# Side-chain choices for a nanobody against an ABM domain-containing protein

This site on an ABM domain-containing protein from Actinomycetota posed a problem of mixed chemistry. Its helices and strands presented nonpolar side chains alongside acidic and basic residues and exposed backbone groups. A binder had to cover the greasy surface while leaving the polar groups with partners, either its own or water.

Target sequence: MVITAIFEAKPGKADQLRKELENGARQSWQEAGVLSYAVHELSDKPGVFMNIEVYRDEDAFKSHLDSPHVKAFLGMLDDLLANPLTVYQARALFAGENPKSSI

Starting nanobody (VHH) sequence: QVQLQESGGGLVQAGGSLRLSCTTSGRLPFFYTVSWFRQAPGEEREFVGAIRAIGDSTYYADSVKGRFTISRDNAKNTFYLQMNSLKTEDTAVYYCAAGFVGGRIRRARFYNYWGQGTQVTVSS

The predicted pose of the binder on its target:
Amino acid sequence: MVITAIFEAKPGKADQLRKELENGARQSWQEAGVLSYAVHELSDKPGVFMNIEVYRDEDAFKSHLDSPHVKAFLGMLDDLLANPLTVYQARALFAGENPKSSI
Amino acid sequence: QVQLQESGGGLVQAGGSLRLSCTTSGRLPFFYTVSWFRQAPGEEREFVGAIRAIGDSTYYADSVKGRFTISRDNAKNTFYLQMNSLKTEDTAVYYCAAGFVGGRIRRARFYNYWGQGTQVTVSS
Repeated sequence: MVITAIFEAKPGKADQLRKELENGARQSWQEAGVLSYAVHELSDKPGVFMNIEVYRDEDAFKSHLDSPHVKAFLGMLDDLLANPLTVYQARALFAGENPKSSI
Repeated sequence: QVQLQESGGGLVQAGGSLRLSCTTSGRLPFFYTVSWFRQAPGEEREFVGAIRAIGDSTYYADSVKGRFTISRDNAKNTFYLQMNSLKTEDTAVYYCAAGFVGGRIRRARFYNYWGQGTQVTVSS
């Protein structure tokens, strides 16, 4: 199960959001249900970030959302984000057909 | 893009009942929240209630608790606001909204998608 999340920092909050996204990634890498967790900053929009996340299944993502570190991070977003958090759920197409078909 | 459309608004006598509907253009991700907000003229949008996809948990503003009920019909991609024991203070434009809001269900700024609104008028 693939999750794409887009975070837009408030003016003056980009550095703090980047730090909190790093902290979230480092903790997410310890979760067995998280198969991949990659943080990106948009090349043409400094302070806008995009996560590409892969979970084993819906239950793994539910467990991730219920974890203390994710709850704490989501509690900070009121002060950090300029706009609503955008989250897409997707299924992988052609997964496993080639080493390059998986993220 | 998710599109939301409210319906069921109208004129009703105080003490009466009305049911609003919010139809989505497609299935929402299971982790989205759907909420109802309302806005009277000259006022800010006020949280009315929400339903989480996970566990069907519902939440209500104190001013409507016990009188309003949120439910859904997944087969129809539709969410309902049942409003009972209506008061003149319930007069407003009612909006449905959807998005991933984490624990911030009561804050309008965290919802990505909004309907156009439907007018509810409660006469004395």

No binding measurements entered this account, and every structure and effect was predicted. Residues are numbered sequentially along each chain, not by an antibody scheme, and belong to the binder unless labelled as the target's. Each mutant was compared with the working design, the best sequence up to that point.

## The aromatic residues of CDR3 and CDR1

The predicted affinity of the F100→Y mutant came out far behind that of the starting design. In CDR3, F100 had rested against target L65, L74, L85 and V87, an entirely aliphatic set of neighbours. The mutant could not be placed reliably on the target, plausibly because its hydroxyl would have had to shed water without finding a good hydrogen-bond partner.

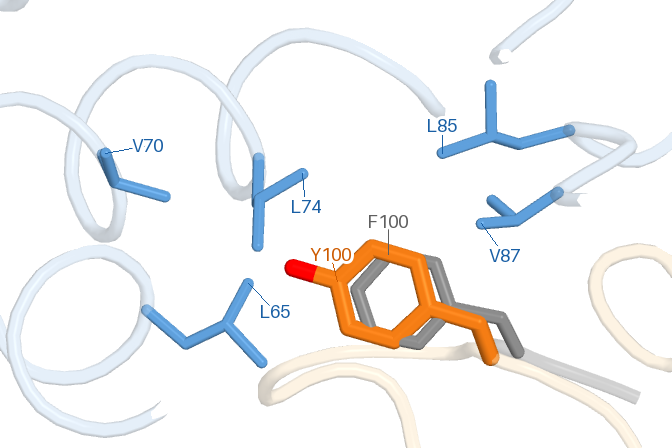
F100→Y beside target L65, V70, L74, L85 and V87, with the old side chain gray, the new one orange and the target's residues blue. Here and below, any dashes link polar atoms that lie close in one sampled model; the text counts only contacts that most of the models share.

The F30→M mutant seemed, in the prediction, to bind less strongly than the working design. The ring of F30, in CDR1, had lain against E58 and F61 on a target helix, and no dependable binding mode emerged with methionine. A flexible chain, though still nonpolar, may have been a poor substitute for a flat ring next to the target's own phenylalanine.

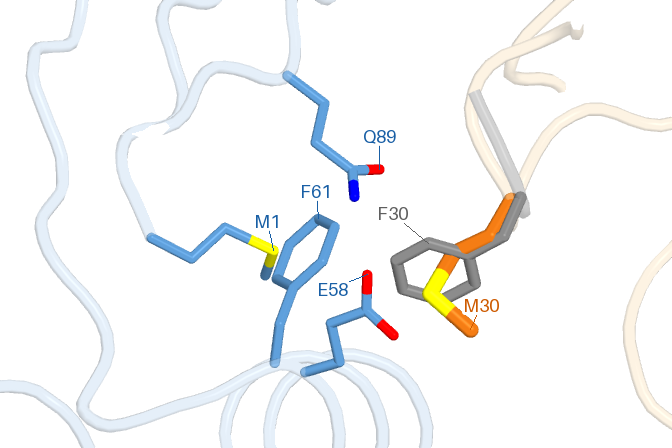
F30→M with target M1, E58, F61 and Q89.

After F31→L, the binder was expected to bind more loosely. F31 had bridged the target's helical F61 and its strand residues I3, V87 and Q89. The mutant's position was uncertain, but leucine probably lacked the reach and area to span both elements.

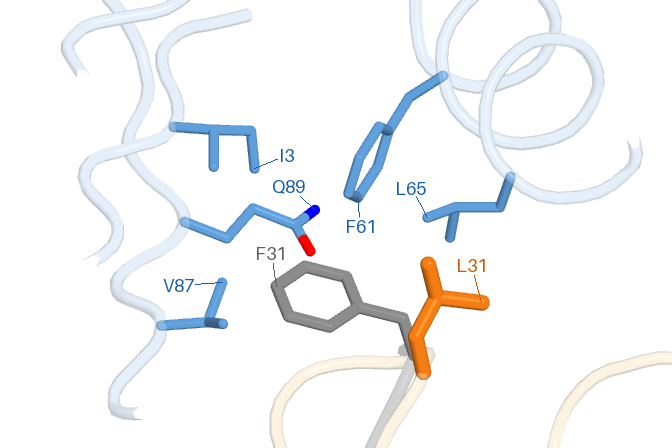
F31→L among target I3, F61, L65, V87 and Q89.

With F31→L, Y32→L and Y111→F together, predicted target engagement was greatly reduced, and the complex had no well-defined geometry. Y32 had hydrogen-bonded to the backbone of target V87, while Y111 in CDR3 had only grazed target P84. The loss exceeded that of F31→L alone, suggesting a further cost from one or both tyrosine mutations. The starting sequence remained the working design.

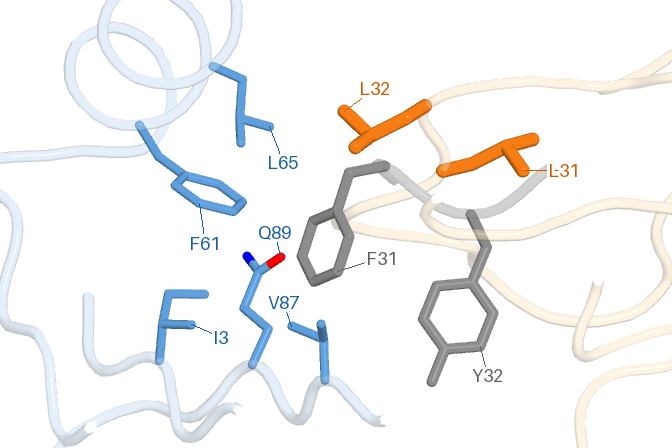
F31→L and Y32→L with target I3, F61, L65, V87 and Q89.

## CDR3 along the target's helices, and the CDR1 edge

For the R104→N mutant, the modelled interface bound better. R104 in CDR3 had formed a salt bridge with target D78 and a hydrogen bond to the backbone of target G75, whereas asparagine made no lasting contact. The contacts therefore did not explain the gain. Since R107 and R109 also paired with target D78, a third long cationic side chain may have cost more than it returned. N104 was carried forward.

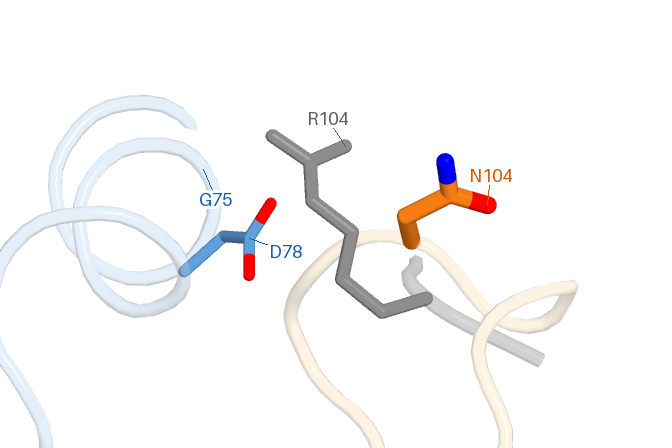
R104→N near target G75 and D78.

The mutant combining P29→L, G102→Y and F110→M was predicted to associate more readily than the working design. In CDR1, L29 settled against target Q89, which proline had only brushed. In CDR3, Y102 covered target L65 and L74, where glycine had merely skimmed target L74 and G75. M110 reached target L77 and D78, while F110 in the preceding model had met only the aspartate.

Elsewhere, F100 gained contact with target F61, and N104 and R107 closed against target D78. Broader nonpolar coverage was a reasonable explanation, although this mutant alone could not apportion the credit. All three mutations entered the working design.

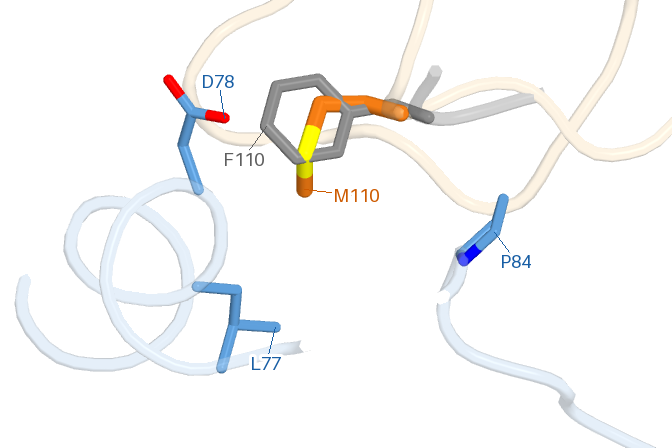
F110→M with target L77, D78 and P84.

With L29→N, R109→N and Y111→V, computed affinity fell far behind, and no trustworthy placement was found. R109 had made a salt bridge to target D78 and hydrogen bonds to the backbone of target D78 and L81, despite lying near the like charge of target K10. Asparagine, short and neutral, probably could not maintain that network. However, the contact of L29 with target Q89 and the glancing one of Y111 with target P84 were also at stake, so no single mutation could be blamed.

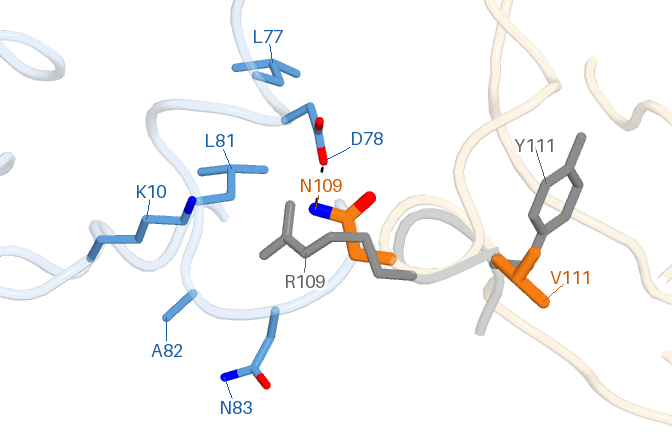
R109→N and Y111→V with target K10, L77, D78, L81, A82 and N83.

The N104→Y mutant appeared in the model to bind less strongly. Tyrosine kept asparagine's contact with target D78 and added both packing and a hydrogen bond with target D79. Meanwhile F100 lost target F61, Y102 lost target L65 and M110 lost target L77. The larger ring may have won its local contacts at the expense of the loop's overall fit.

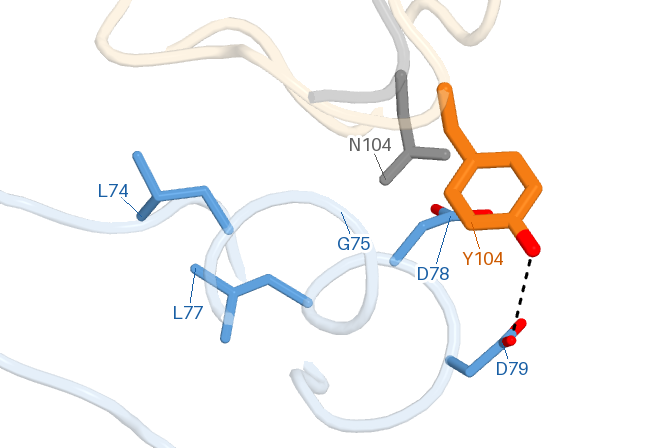
N104→Y beside target L74, G75, L77, D78 and D79.

After Y102→F, binding was predicted to be looser. Phenylalanine lay against target L65 and L74 just as tyrosine had, although F100 no longer reached target F61. The comparison favored the hydroxyl at position 102, but no hydrogen bond to the target accounted for it. It may have influenced the ring's seating or solvation.

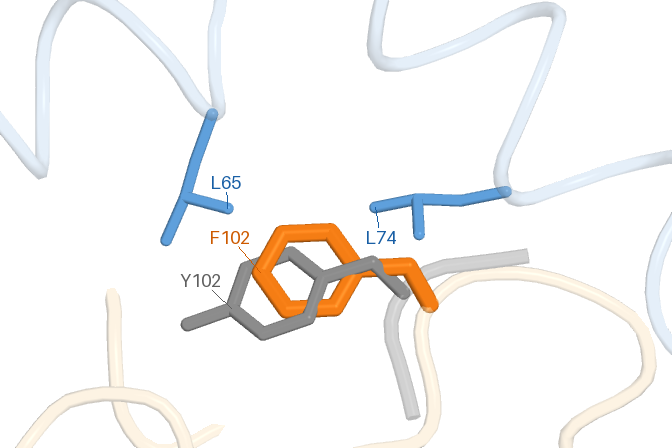
Y102→F against target L65 and L74.

L29→Q left modelled target engagement comparable to that of the working design. Glutamine leaned on target Q89 as leucine had, suggesting that this CDR1 contact did not require a purely nonpolar side chain. L29 was retained.

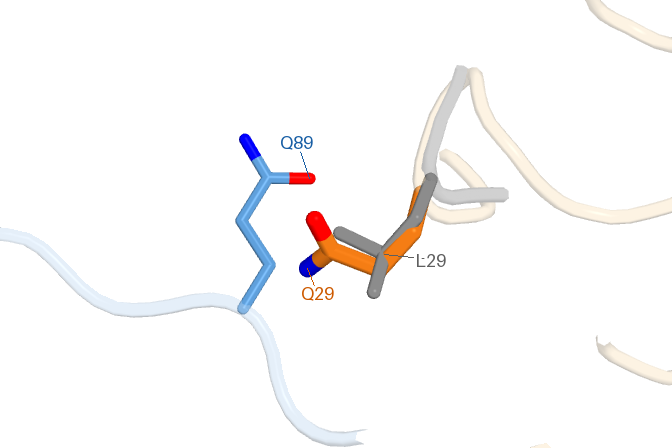
L29→Q next to target Q89.

For the mutant carrying F30→Y, Y102→N and N112→V, the interface was predicted to bind far worse, and its arrangement was unresolved. In the working design, F30 had contacted target M1, E58, F61 and K62, and Y102 had covered target L65 and L74. N112 in CDR3 had hydrogen-bonded to the backbone of target L85. An added hydroxyl in a close-fitting spot, a lost ring and a lost amide could each have contributed.

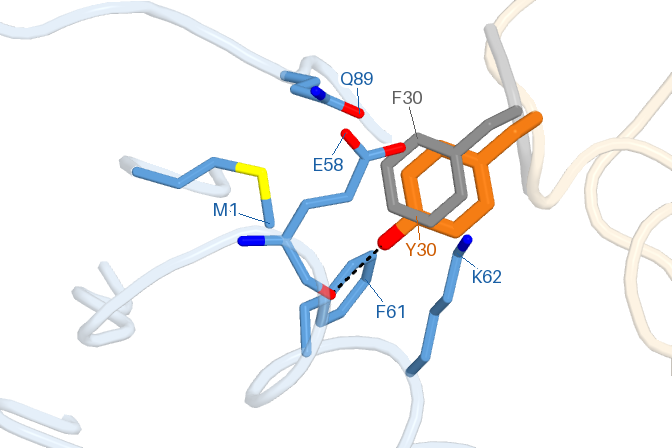
F30→Y among target M1, E58, F61, K62 and Q89.

The N104→H mutant was computed to associate less readily. Histidine stayed against target D78 and hydrogen-bonded to the backbone of target G75, as arginine once had, while F100 lost contact with target F61. Again, a larger side chain here made an extra hydrogen bond yet fared worse than asparagine.

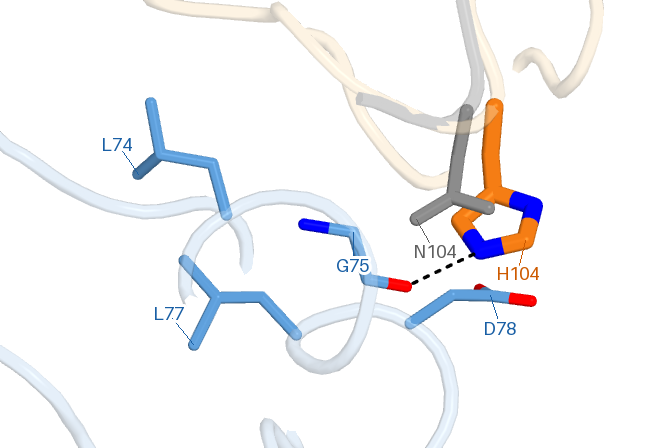
N104→H with target L74, G75, L77 and D78.

The predicted affinity of the N104→G mutant came out about even with the working design. Glycine scarcely met target D78, and three other residues gave up packing: F100 with target F61, Y102 with target L65 and R107 with target D78. Such losses were thus not enough by themselves to explain the poorer mutants. Across the residues tried at position 104, modest size seemed to matter more than any particular contact. N104 stayed in place.

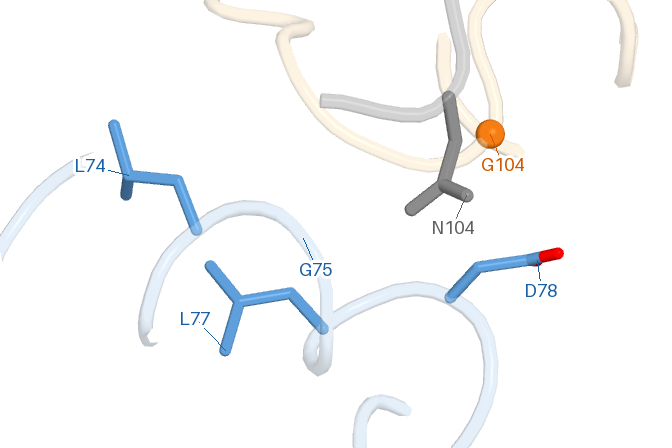
N104→G with target L74, G75, L77 and D78.

The M110→Y mutant seemed, as modelled, to bind less strongly. Tyrosine remained against target D78 and hydrogen-bonded to it, but gave up methionine's contact with target L77. Y102 exchanged target L65 for target L77 and L85, while F100 lost target F61 and N104 lost target D78. The rigid ring may have pushed CDR3 into a less favorable arrangement.

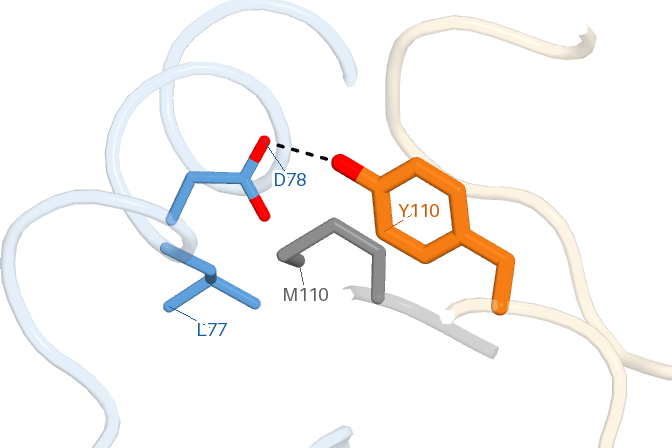
M110→Y beside target L77 and D78.

After F100→W, M110→W and N112→D, the binder was expected to bind much more loosely, and no convincing complex emerged. F100 had fitted among target F61, L65, L74, L85 and V87, and M110 against target L77 and D78, so either indole might have been too bulky. Aspartate also lacked the amide donor with which N112 had probably bonded to the backbone of target L85. These possible costs could not be separated.

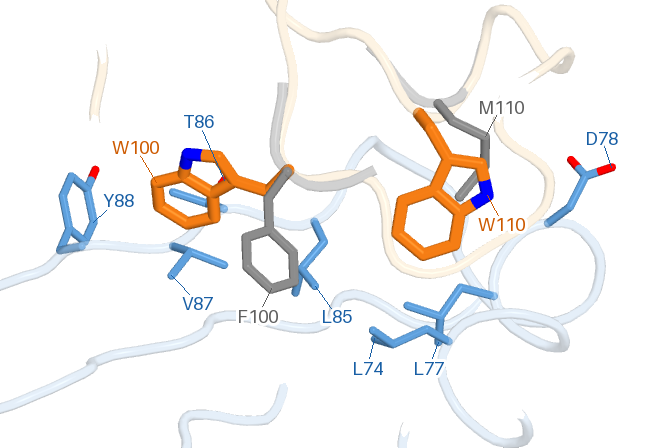
F100→W and M110→W, laid onto the earlier design's pose, with target L74, L77, D78, L85, T86, V87 and Y88.

## CDR2 and the CDR3 contact with target L77

With A53→L, predicted target engagement was greatly improved. Neither alanine nor leucine at this CDR2 position made a persistent contact with the target. F30 gained target Q89 and F100 lost target F61, but these shifts did not explain so large an effect. Leucine might have supported the binder's own loops, next to I54 and its contact with target K62. L53 joined the working design.

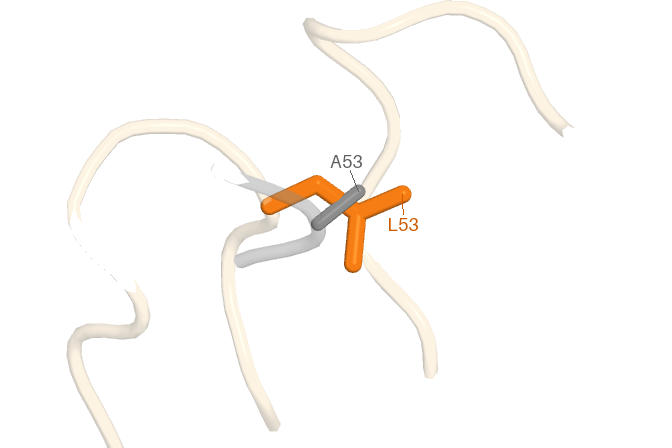
A53→L, with no target residue close enough to be drawn.

For the M110→F mutant, which restored the starting residue, the modelled interface bound worse. Both side chains contacted target L77 and D78, but with phenylalanine R107 no longer nestled against target D78. This single mutation showed a predicted benefit of methionine in its own right. Together with M110→Y, it suggested that a flexible chain suited this spot better than a ring, and M110 was kept.

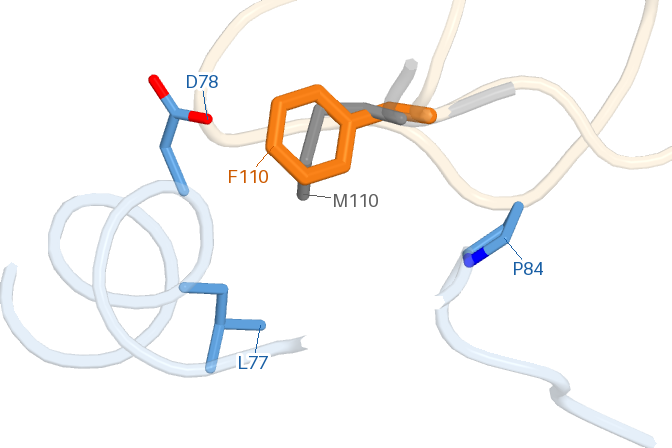
M110→F with target L77, D78 and P84.

## The interface as a whole

The best design carried P29→L, A53→L, G102→Y, R104→N and F110→M. It was predicted to bind far better than the start, and its interface was modelled with confidence.

Final sequence: QVQLQESGGGLVQAGGSLRLSCTTSGRLLFFYTVSWFRQAPGEEREFVGAIRLIGDSTYYADSVKGRFTISRDNAKNTFYLQMNSLKTEDTAVYYCAAGFVYGNIRRARMYNYWGQGTQVTVSS

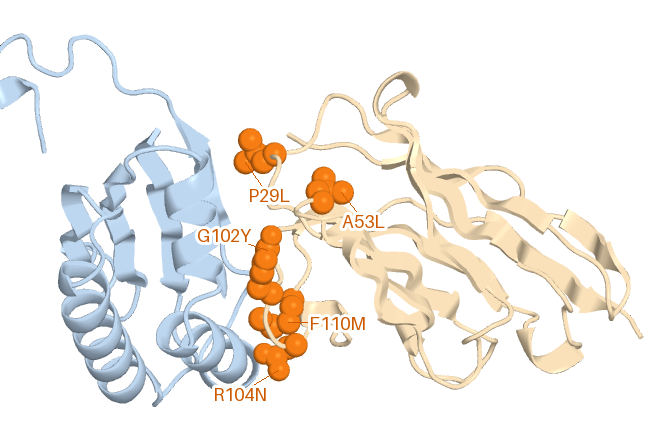
The whole final complex, with the target pale blue, the binder pale orange and the side chains that differ from the start as orange spheres.

The predictions favored an interface built on three phenylalanines. In the final model, F30 met target M1, E58, K62 and Q89; F31 spanned target I3, F61, V87 and Q89; and F100 sat among target L65, L74, L85 and V87. Around them, tyrosine was preferred to phenylalanine at position 102, methionine to aromatic rings at 110, and leucine to alanine at 53, away from direct contact. Position 104 did best with asparagine or glycine, while position 29 accepted leucine or glutamine.

The favored design also kept R107 and R109 paired with target D78, and R109 and N112 hydrogen-bonded to the target's backbone, although none of these residues was mutated alone. The predictions argued against a hydroxyl at 100, the nonaromatic replacements tried at 30 and 31, and large side chains at 104 or rings at 110, even when these offered an extra hydrogen bond.